Nanobody mutations against a Dyadobacter RelE/ParE family toxin

How does a binder cover a helical surface where oily side chains lie next to charged and polar ones? Burying hydrocarbon is generally favorable, but a polar group that loses its water needs a new partner. That is the problem posed by this site on a type II toxin-antitoxin system RelE/ParE family toxin from Dyadobacter. The binder is a 121-residue nanobody. All structures and binding outcomes here are computer predictions, not measurements.

Target sequence: MARINWSEEARQDLDTIFLRLNSESLSYSKKWINDVFSKIELLEKFPNMGRTVPETRLTSIREILVGKYRVIYNVAKNNVIEIMAIRHSLRPLSEF

Starting nanobody: EVQLLESGGGLVQPGGSLRLSCAASGFTFSSYEMSWVRQAPGKGPEWVSGIFPPGFLKYYADSVKGRFTISRDNSKNTLYLQMNSLRAEDTAVYYCAKIPNGSGENDIDYRGQGTLVTVSS

Residues are numbered sequentially along each chain, not by an antibody scheme. At the start, the binder's CDR2 loop lies against a largely hydrophobic patch that includes target W6, L14, F18, I33 and F37. Its CDR3 loop hydrogen-bonds to target S27 and K30, and E33 in CDR1 forms a salt bridge with that same lysine. Each variant is made from, and compared with, the working design, meaning the best so far.

1. Q: If F56W+N106D were adopted, would it be worth keeping? A: No, predicted binding declines sharply. In the working design, CDR2's F56 rests on target W6, R11 and L14, while CDR3's N106 hydrogen-bonds to target K30. The variant has no reliable pose, so the effects of the larger ring and the new negative charge cannot be separated.

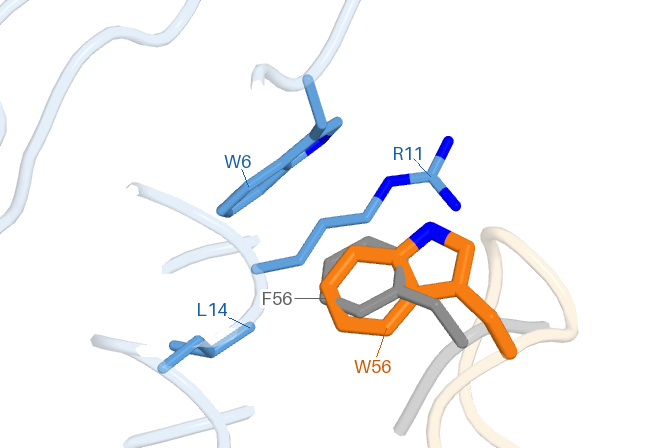
F56W beside target W6, R11 and L14, with the old side chain gray, the new one orange and target residues blue. Dashes in these pictures mark polar contacts in a single prediction; the text follows the consensus of the predictions, so the two can differ.

2. Q: Does predicted binding get worse or better with N106Y? A: Worse. The small amide that bonds to target K30 gives way to a bulky phenol, and the binder cannot be placed with confidence. Tyrosine may be unable to reproduce asparagine's bonding geometry in this part of CDR3.

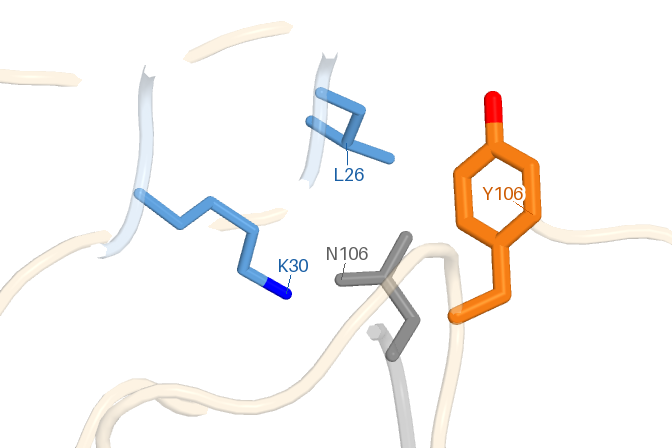
N106Y with target L26 and K30.

3. Q: Is F52M+G104Y a help, a hindrance or neither? A: A major hindrance to predicted binding. F52 in CDR2 normally contacts target F18, I33 and F37, and G104 in CDR3 makes a backbone-to-backbone hydrogen bond with target S27. No dependable structure emerges for the variant. Losing the aromatic ring, crowding the loop with tyrosine, or both could be responsible.

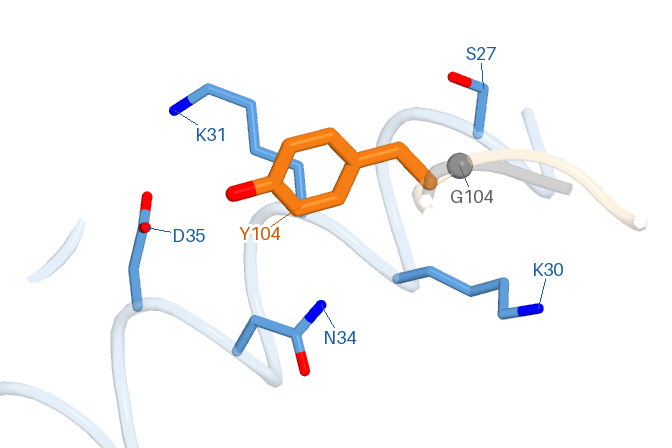
G104Y among target S27, K30, K31, N34 and D35.

4. Q: Would G104T be a gain or a loss? A: A predicted gain in binding. In place of glycine's backbone bond to target S27, threonine packs against target S27 and K31, and neighboring binder S103 gains a backbone hydrogen bond to target N34. A short, branched side chain plausibly adds contact surface while steadying the loop. G104T enters the working design.

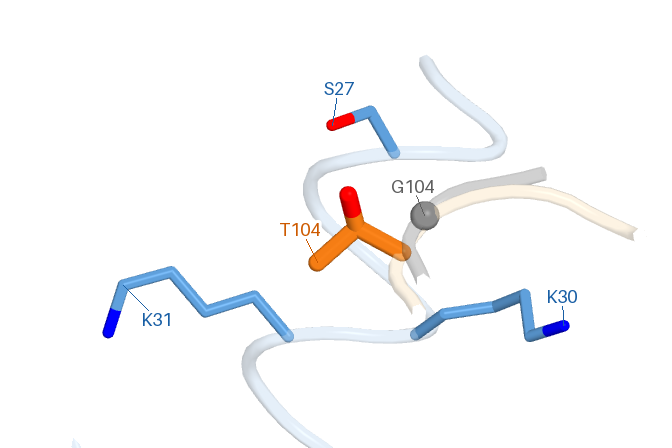
G104T with target S27, K30 and K31.

5. Q: Is the P54V+N101R version a better binder than the working design? A: Yes, it is predicted to be better. Valine at CDR2 position 54 keeps proline's contact with target F37. In CDR3, N101 has no consistent partner, whereas R101 forms a salt bridge with target E41. That charge pair is an attractive explanation, but neither mutation is tested alone. Both are carried forward.

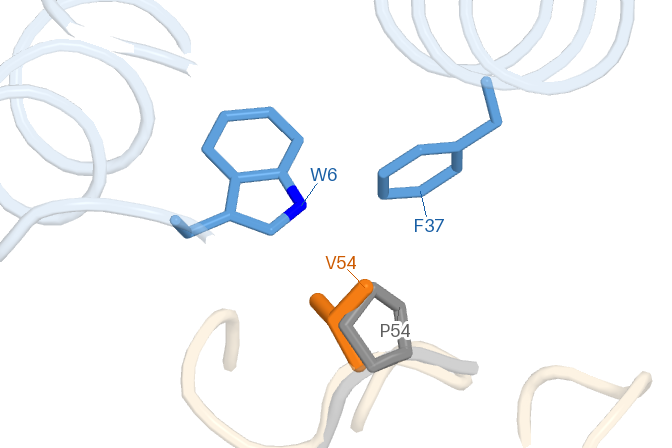
P54V near target W6 and F37.

6. Q: Would S103R be worth adopting? A: No, modelled binding falls steeply. Serine and arginine both make the backbone hydrogen bond to target N34, and binder Y59 even gains contact with target L26. The contacts do not explain the loss, though a long side chain may suit this CDR3 position poorly.

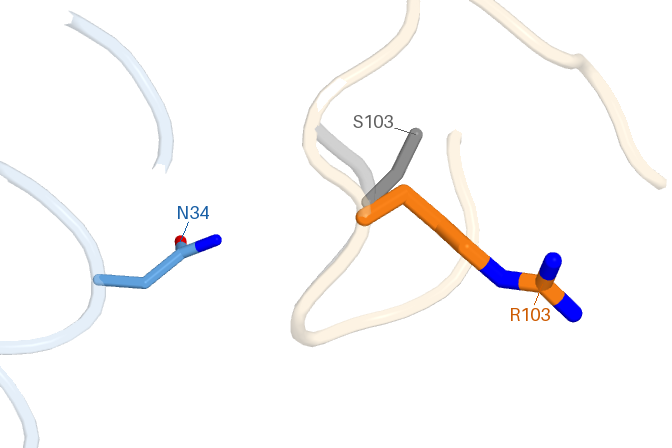
S103R beside target N34.

7. Q: Does binding get worse or better with L57K+T104V? A: Much worse, by prediction. CDR2's L57 sits against target L14, D15, F18 and I33, and binder T104 against target S27 and K31. The variant's placement is uncertain. Lysine would bring charge into mostly oily surroundings, and valine removes threonine's hydroxyl near polar residues, so either could contribute.

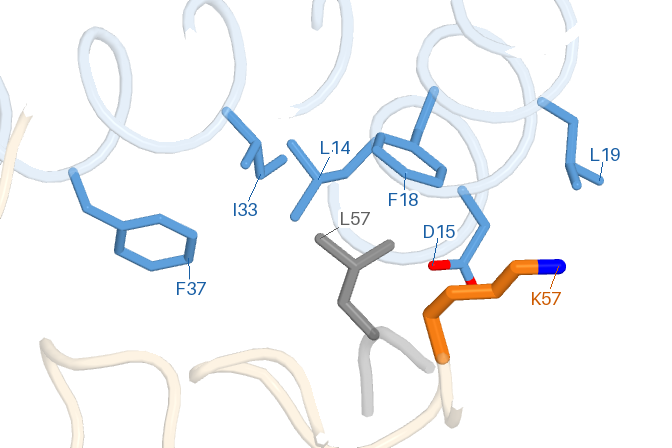
L57K among target L14, D15, F18, L19, I33 and F37.

8. Q: What is the verdict on F52M+K58G: help, hindrance or neither? A: A large predicted hindrance. Methionine keeps contact with target F18 and I33 but trades F37 for K30. Binder K58 only grazes target D15 and L19, and glycine grazes L19 alone. Binder F56 also loses target W6. The missing ring or a more flexible CDR2 backbone may disturb the packing.

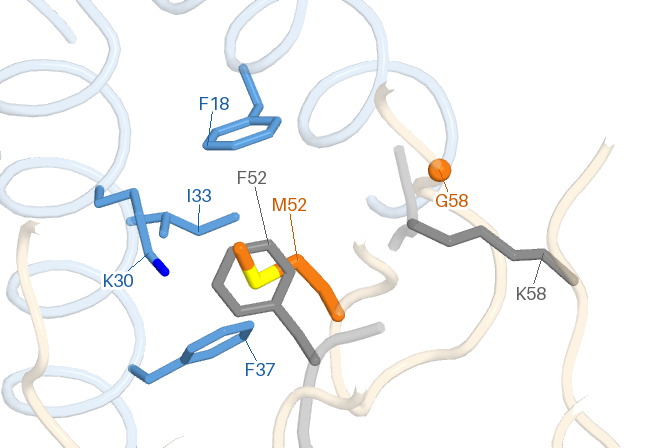
The F52M+K58G variant with target F18, K30, I33 and F37.

9. Q: Would E105R be a gain or a loss for binding? A: Neither one, as predicted binding stays about the same. Both residues hydrogen-bond to target K30 through the CDR3 backbone, which may be why reversing the side chain's charge matters so little. The working design keeps E105.

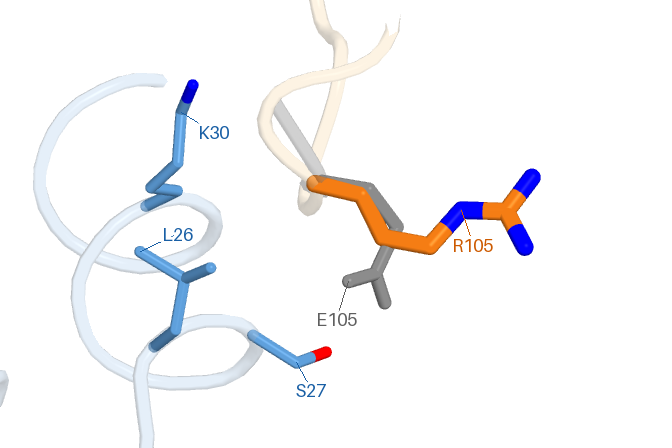
E105R with target L26, S27 and K30.

10. Q: Is the T104G+N106G version a better binder than the working design? A: No, it is predicted to be far poorer. The mutations remove the threonine that lies against target S27 and K31 and the amide that bonds to target K30. No trustworthy pose results. Besides giving up those side chains, two extra glycines probably make CDR3 harder to hold in one shape.

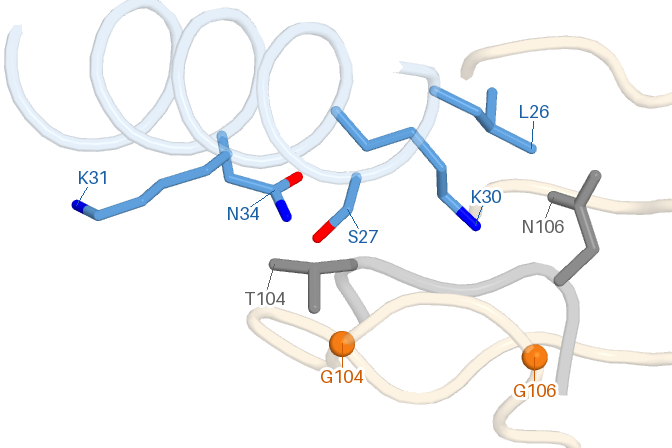
T104G+N106G with target L26, S27, K30, K31 and N34.

11. Q: If L57V were adopted, would it be worth keeping? A: Yes, predicted binding improves. Valine touches the same target residues as leucine, namely L14, D15, F18 and I33, while binder G102 loses a backbone hydrogen bond to target N34. These contacts do not account for the gain, but a more compact hydrophobic group may fit with less strain. L57V joins the working design.

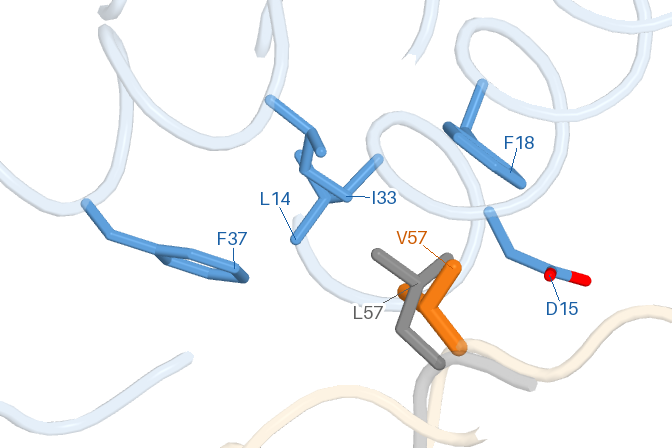
L57V among target L14, D15, F18, I33 and F37.

12. Q: Is binding expected to get worse or better with E105H? A: Worse. The backbone hydrogen bond to target K30 persists, and binder Y59 picks up target L26, so the contacts show no clear cause. Since glutamate and arginine fare alike here, a flexible side chain may be easier to accommodate than histidine's ring.

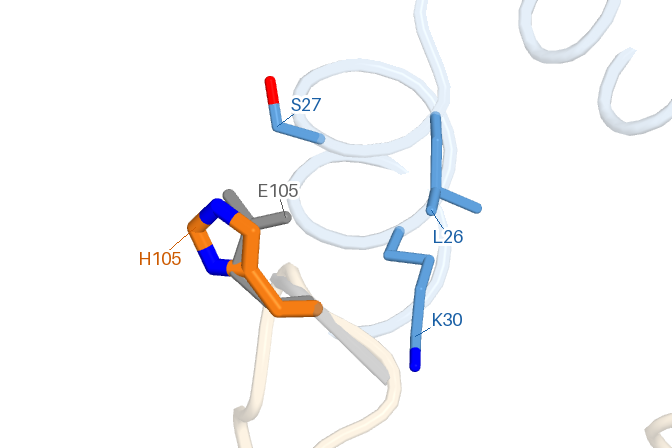
E105H beside target L26, S27 and K30.

13. Q: Does F56W+S103Q help, hinder or do neither? A: It greatly hinders predicted binding. Tryptophan retains phenylalanine's contacts with target W6, R11 and L14 and adds a hydrogen bond to the R11 backbone. Glutamine keeps the backbone bond to target N34, and binder Y59 gains target L26. The contacts leave the loss unexplained, although both mutations add bulk that could strain the fit.

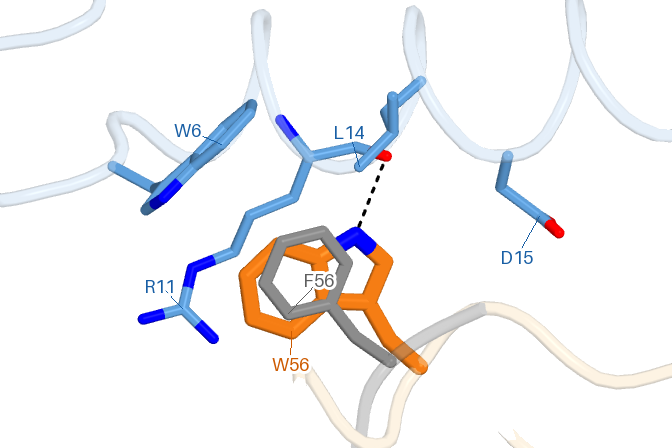
F56W with target W6, R11, L14 and D15.

14. Q: Would F56Q be a gain or a loss? A: A heavy loss in computed binding. A polar amide replaces the ring that covers target W6, R11 and L14, and no reliable binding arrangement is found. This single mutation suggests that the patch needs a hydrophobic partner.

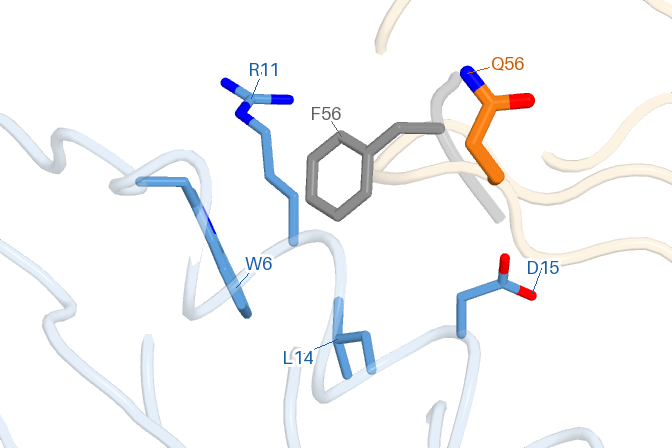
F56Q near target W6, R11, L14 and D15.

15. Q: Does the V57D version bind better than the working design? A: No, it is a far poorer binder in the prediction. Valine contacts target L14, D15, F18 and I33, whereas the aspartate variant cannot be positioned confidently. A carboxylate here would probably be costly to strip of water and could be repelled by target D15.

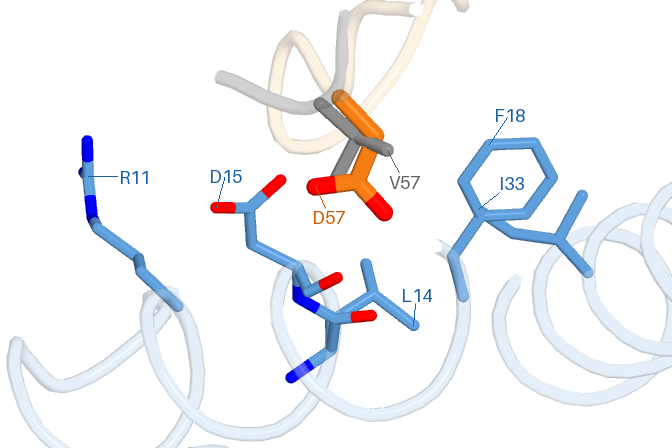
V57D laid onto the working design's pose, with target R11, L14, D15, F18 and I33.

16. Q: Would F56M+G102D be worth keeping? A: No, expected binding drops a long way. Methionine still meets target W6, R11 and L14, and CDR3 position 102 only brushes target N34 before and after. Elsewhere, binder V57 loses target D15 and I33 while binder F52 gains target K30. This suggests that CDR2 shifts on the patch, though either mutation could be the cause.

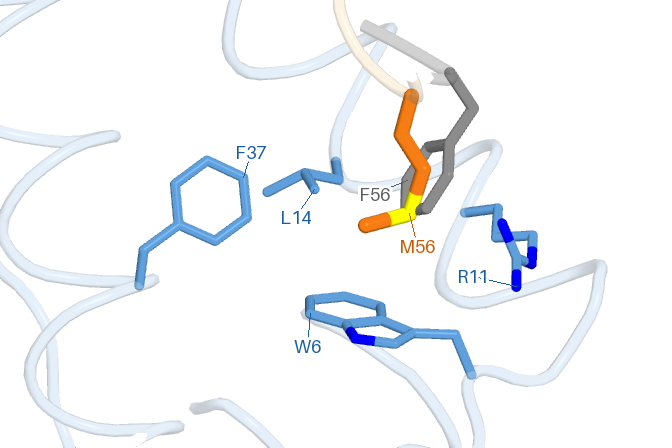
F56M with target W6, R11, L14 and F37.

17. Q: Does predicted binding get worse or better with F52L? A: Far worse. Phenylalanine spans target F18, I33 and F37, but leucine reaches only I33, and binder V57 loses target D15 and I33 as well. New hydrogen bonds, from binder Y59 to target K30 and from the binder G102 backbone to target N34, do not compensate. The broad aromatic ring appears to supply packing that a smaller hydrophobic group cannot.

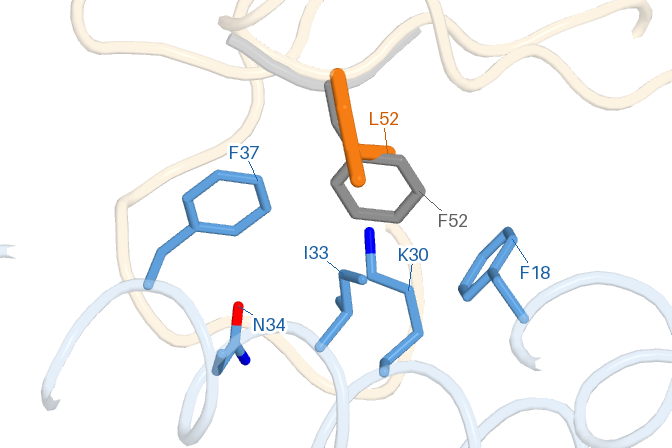
F52L among target F18, K30, I33, N34 and F37.

18. Q: Is the V54L+T104Q version a better binder than the working design? A: No, it is modelled as much poorer. Leucine contacts target W6 instead of valine's partner, F37. Glutamine keeps threonine's packing against target S27 and K31 and adds a hydrogen bond to S27. Leaving F37 or ordering a longer side chain may be costly, but the pair does not show which.

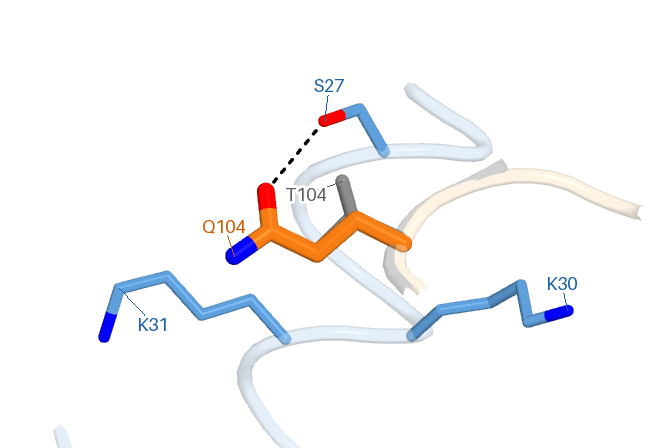
T104Q beside target S27, K30 and K31.

The best design overall carries P54V+L57V+N101R+G104T. It is predicted to bind far better than the starting nanobody, and its interface is modelled with confidence.

Final nanobody: EVQLLESGGGLVQPGGSLRLSCAASGFTFSSYEMSWVRQAPGKGPEWVSGIFPVGFVKYYADSVKGRFTISRDNSKNTLYLQMNSLRAEDTAVYYCAKIPRGSTENDIDYRGQGTLVTVSS

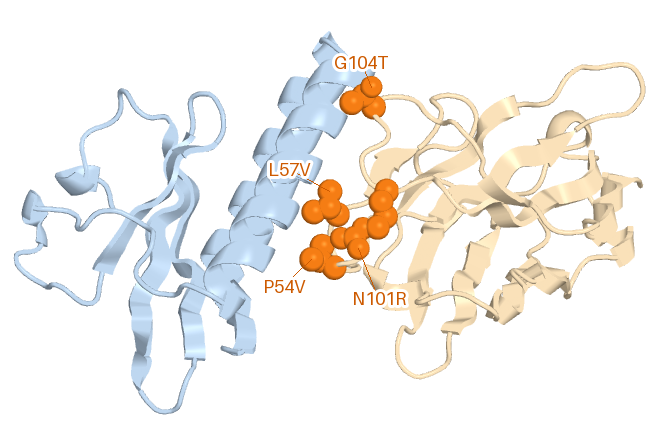
The whole final complex, with the target pale blue, the binder pale orange and side chains that differ from the start as orange spheres.

What does this target want from a binder? The predictions favor a closely fitted hydrophobic CDR2. Phenylalanine at binder position 52 spans target F18, I33 and F37, and another at 56 covers target W6, R11 and L14. Position 57 does best with compact, uncharged valine. Binder P53 and V54 lie against target F37, and binder Y59 against target F18.

Beside that patch, the predictions favor polar partners. Target K30 is met by binder E33, the E105 backbone and N106. Small hydroxyl-bearing residues suit CDR3, with S103 at target N34 and T104 at target S27 and K31, while binder position 105 accepts glutamate or arginine. Binder R101 reaches target E41, although its benefit is seen only together with V54.

The predictions argue against aspartate at binder position 57, leucine at 52, glutamine at 56, arginine at 103, histidine at 105, tyrosine at 106, and glycine at both 104 and 106. They also caution against judging a variant by added hydrogen bonds, since several variants gain them and still fare far worse.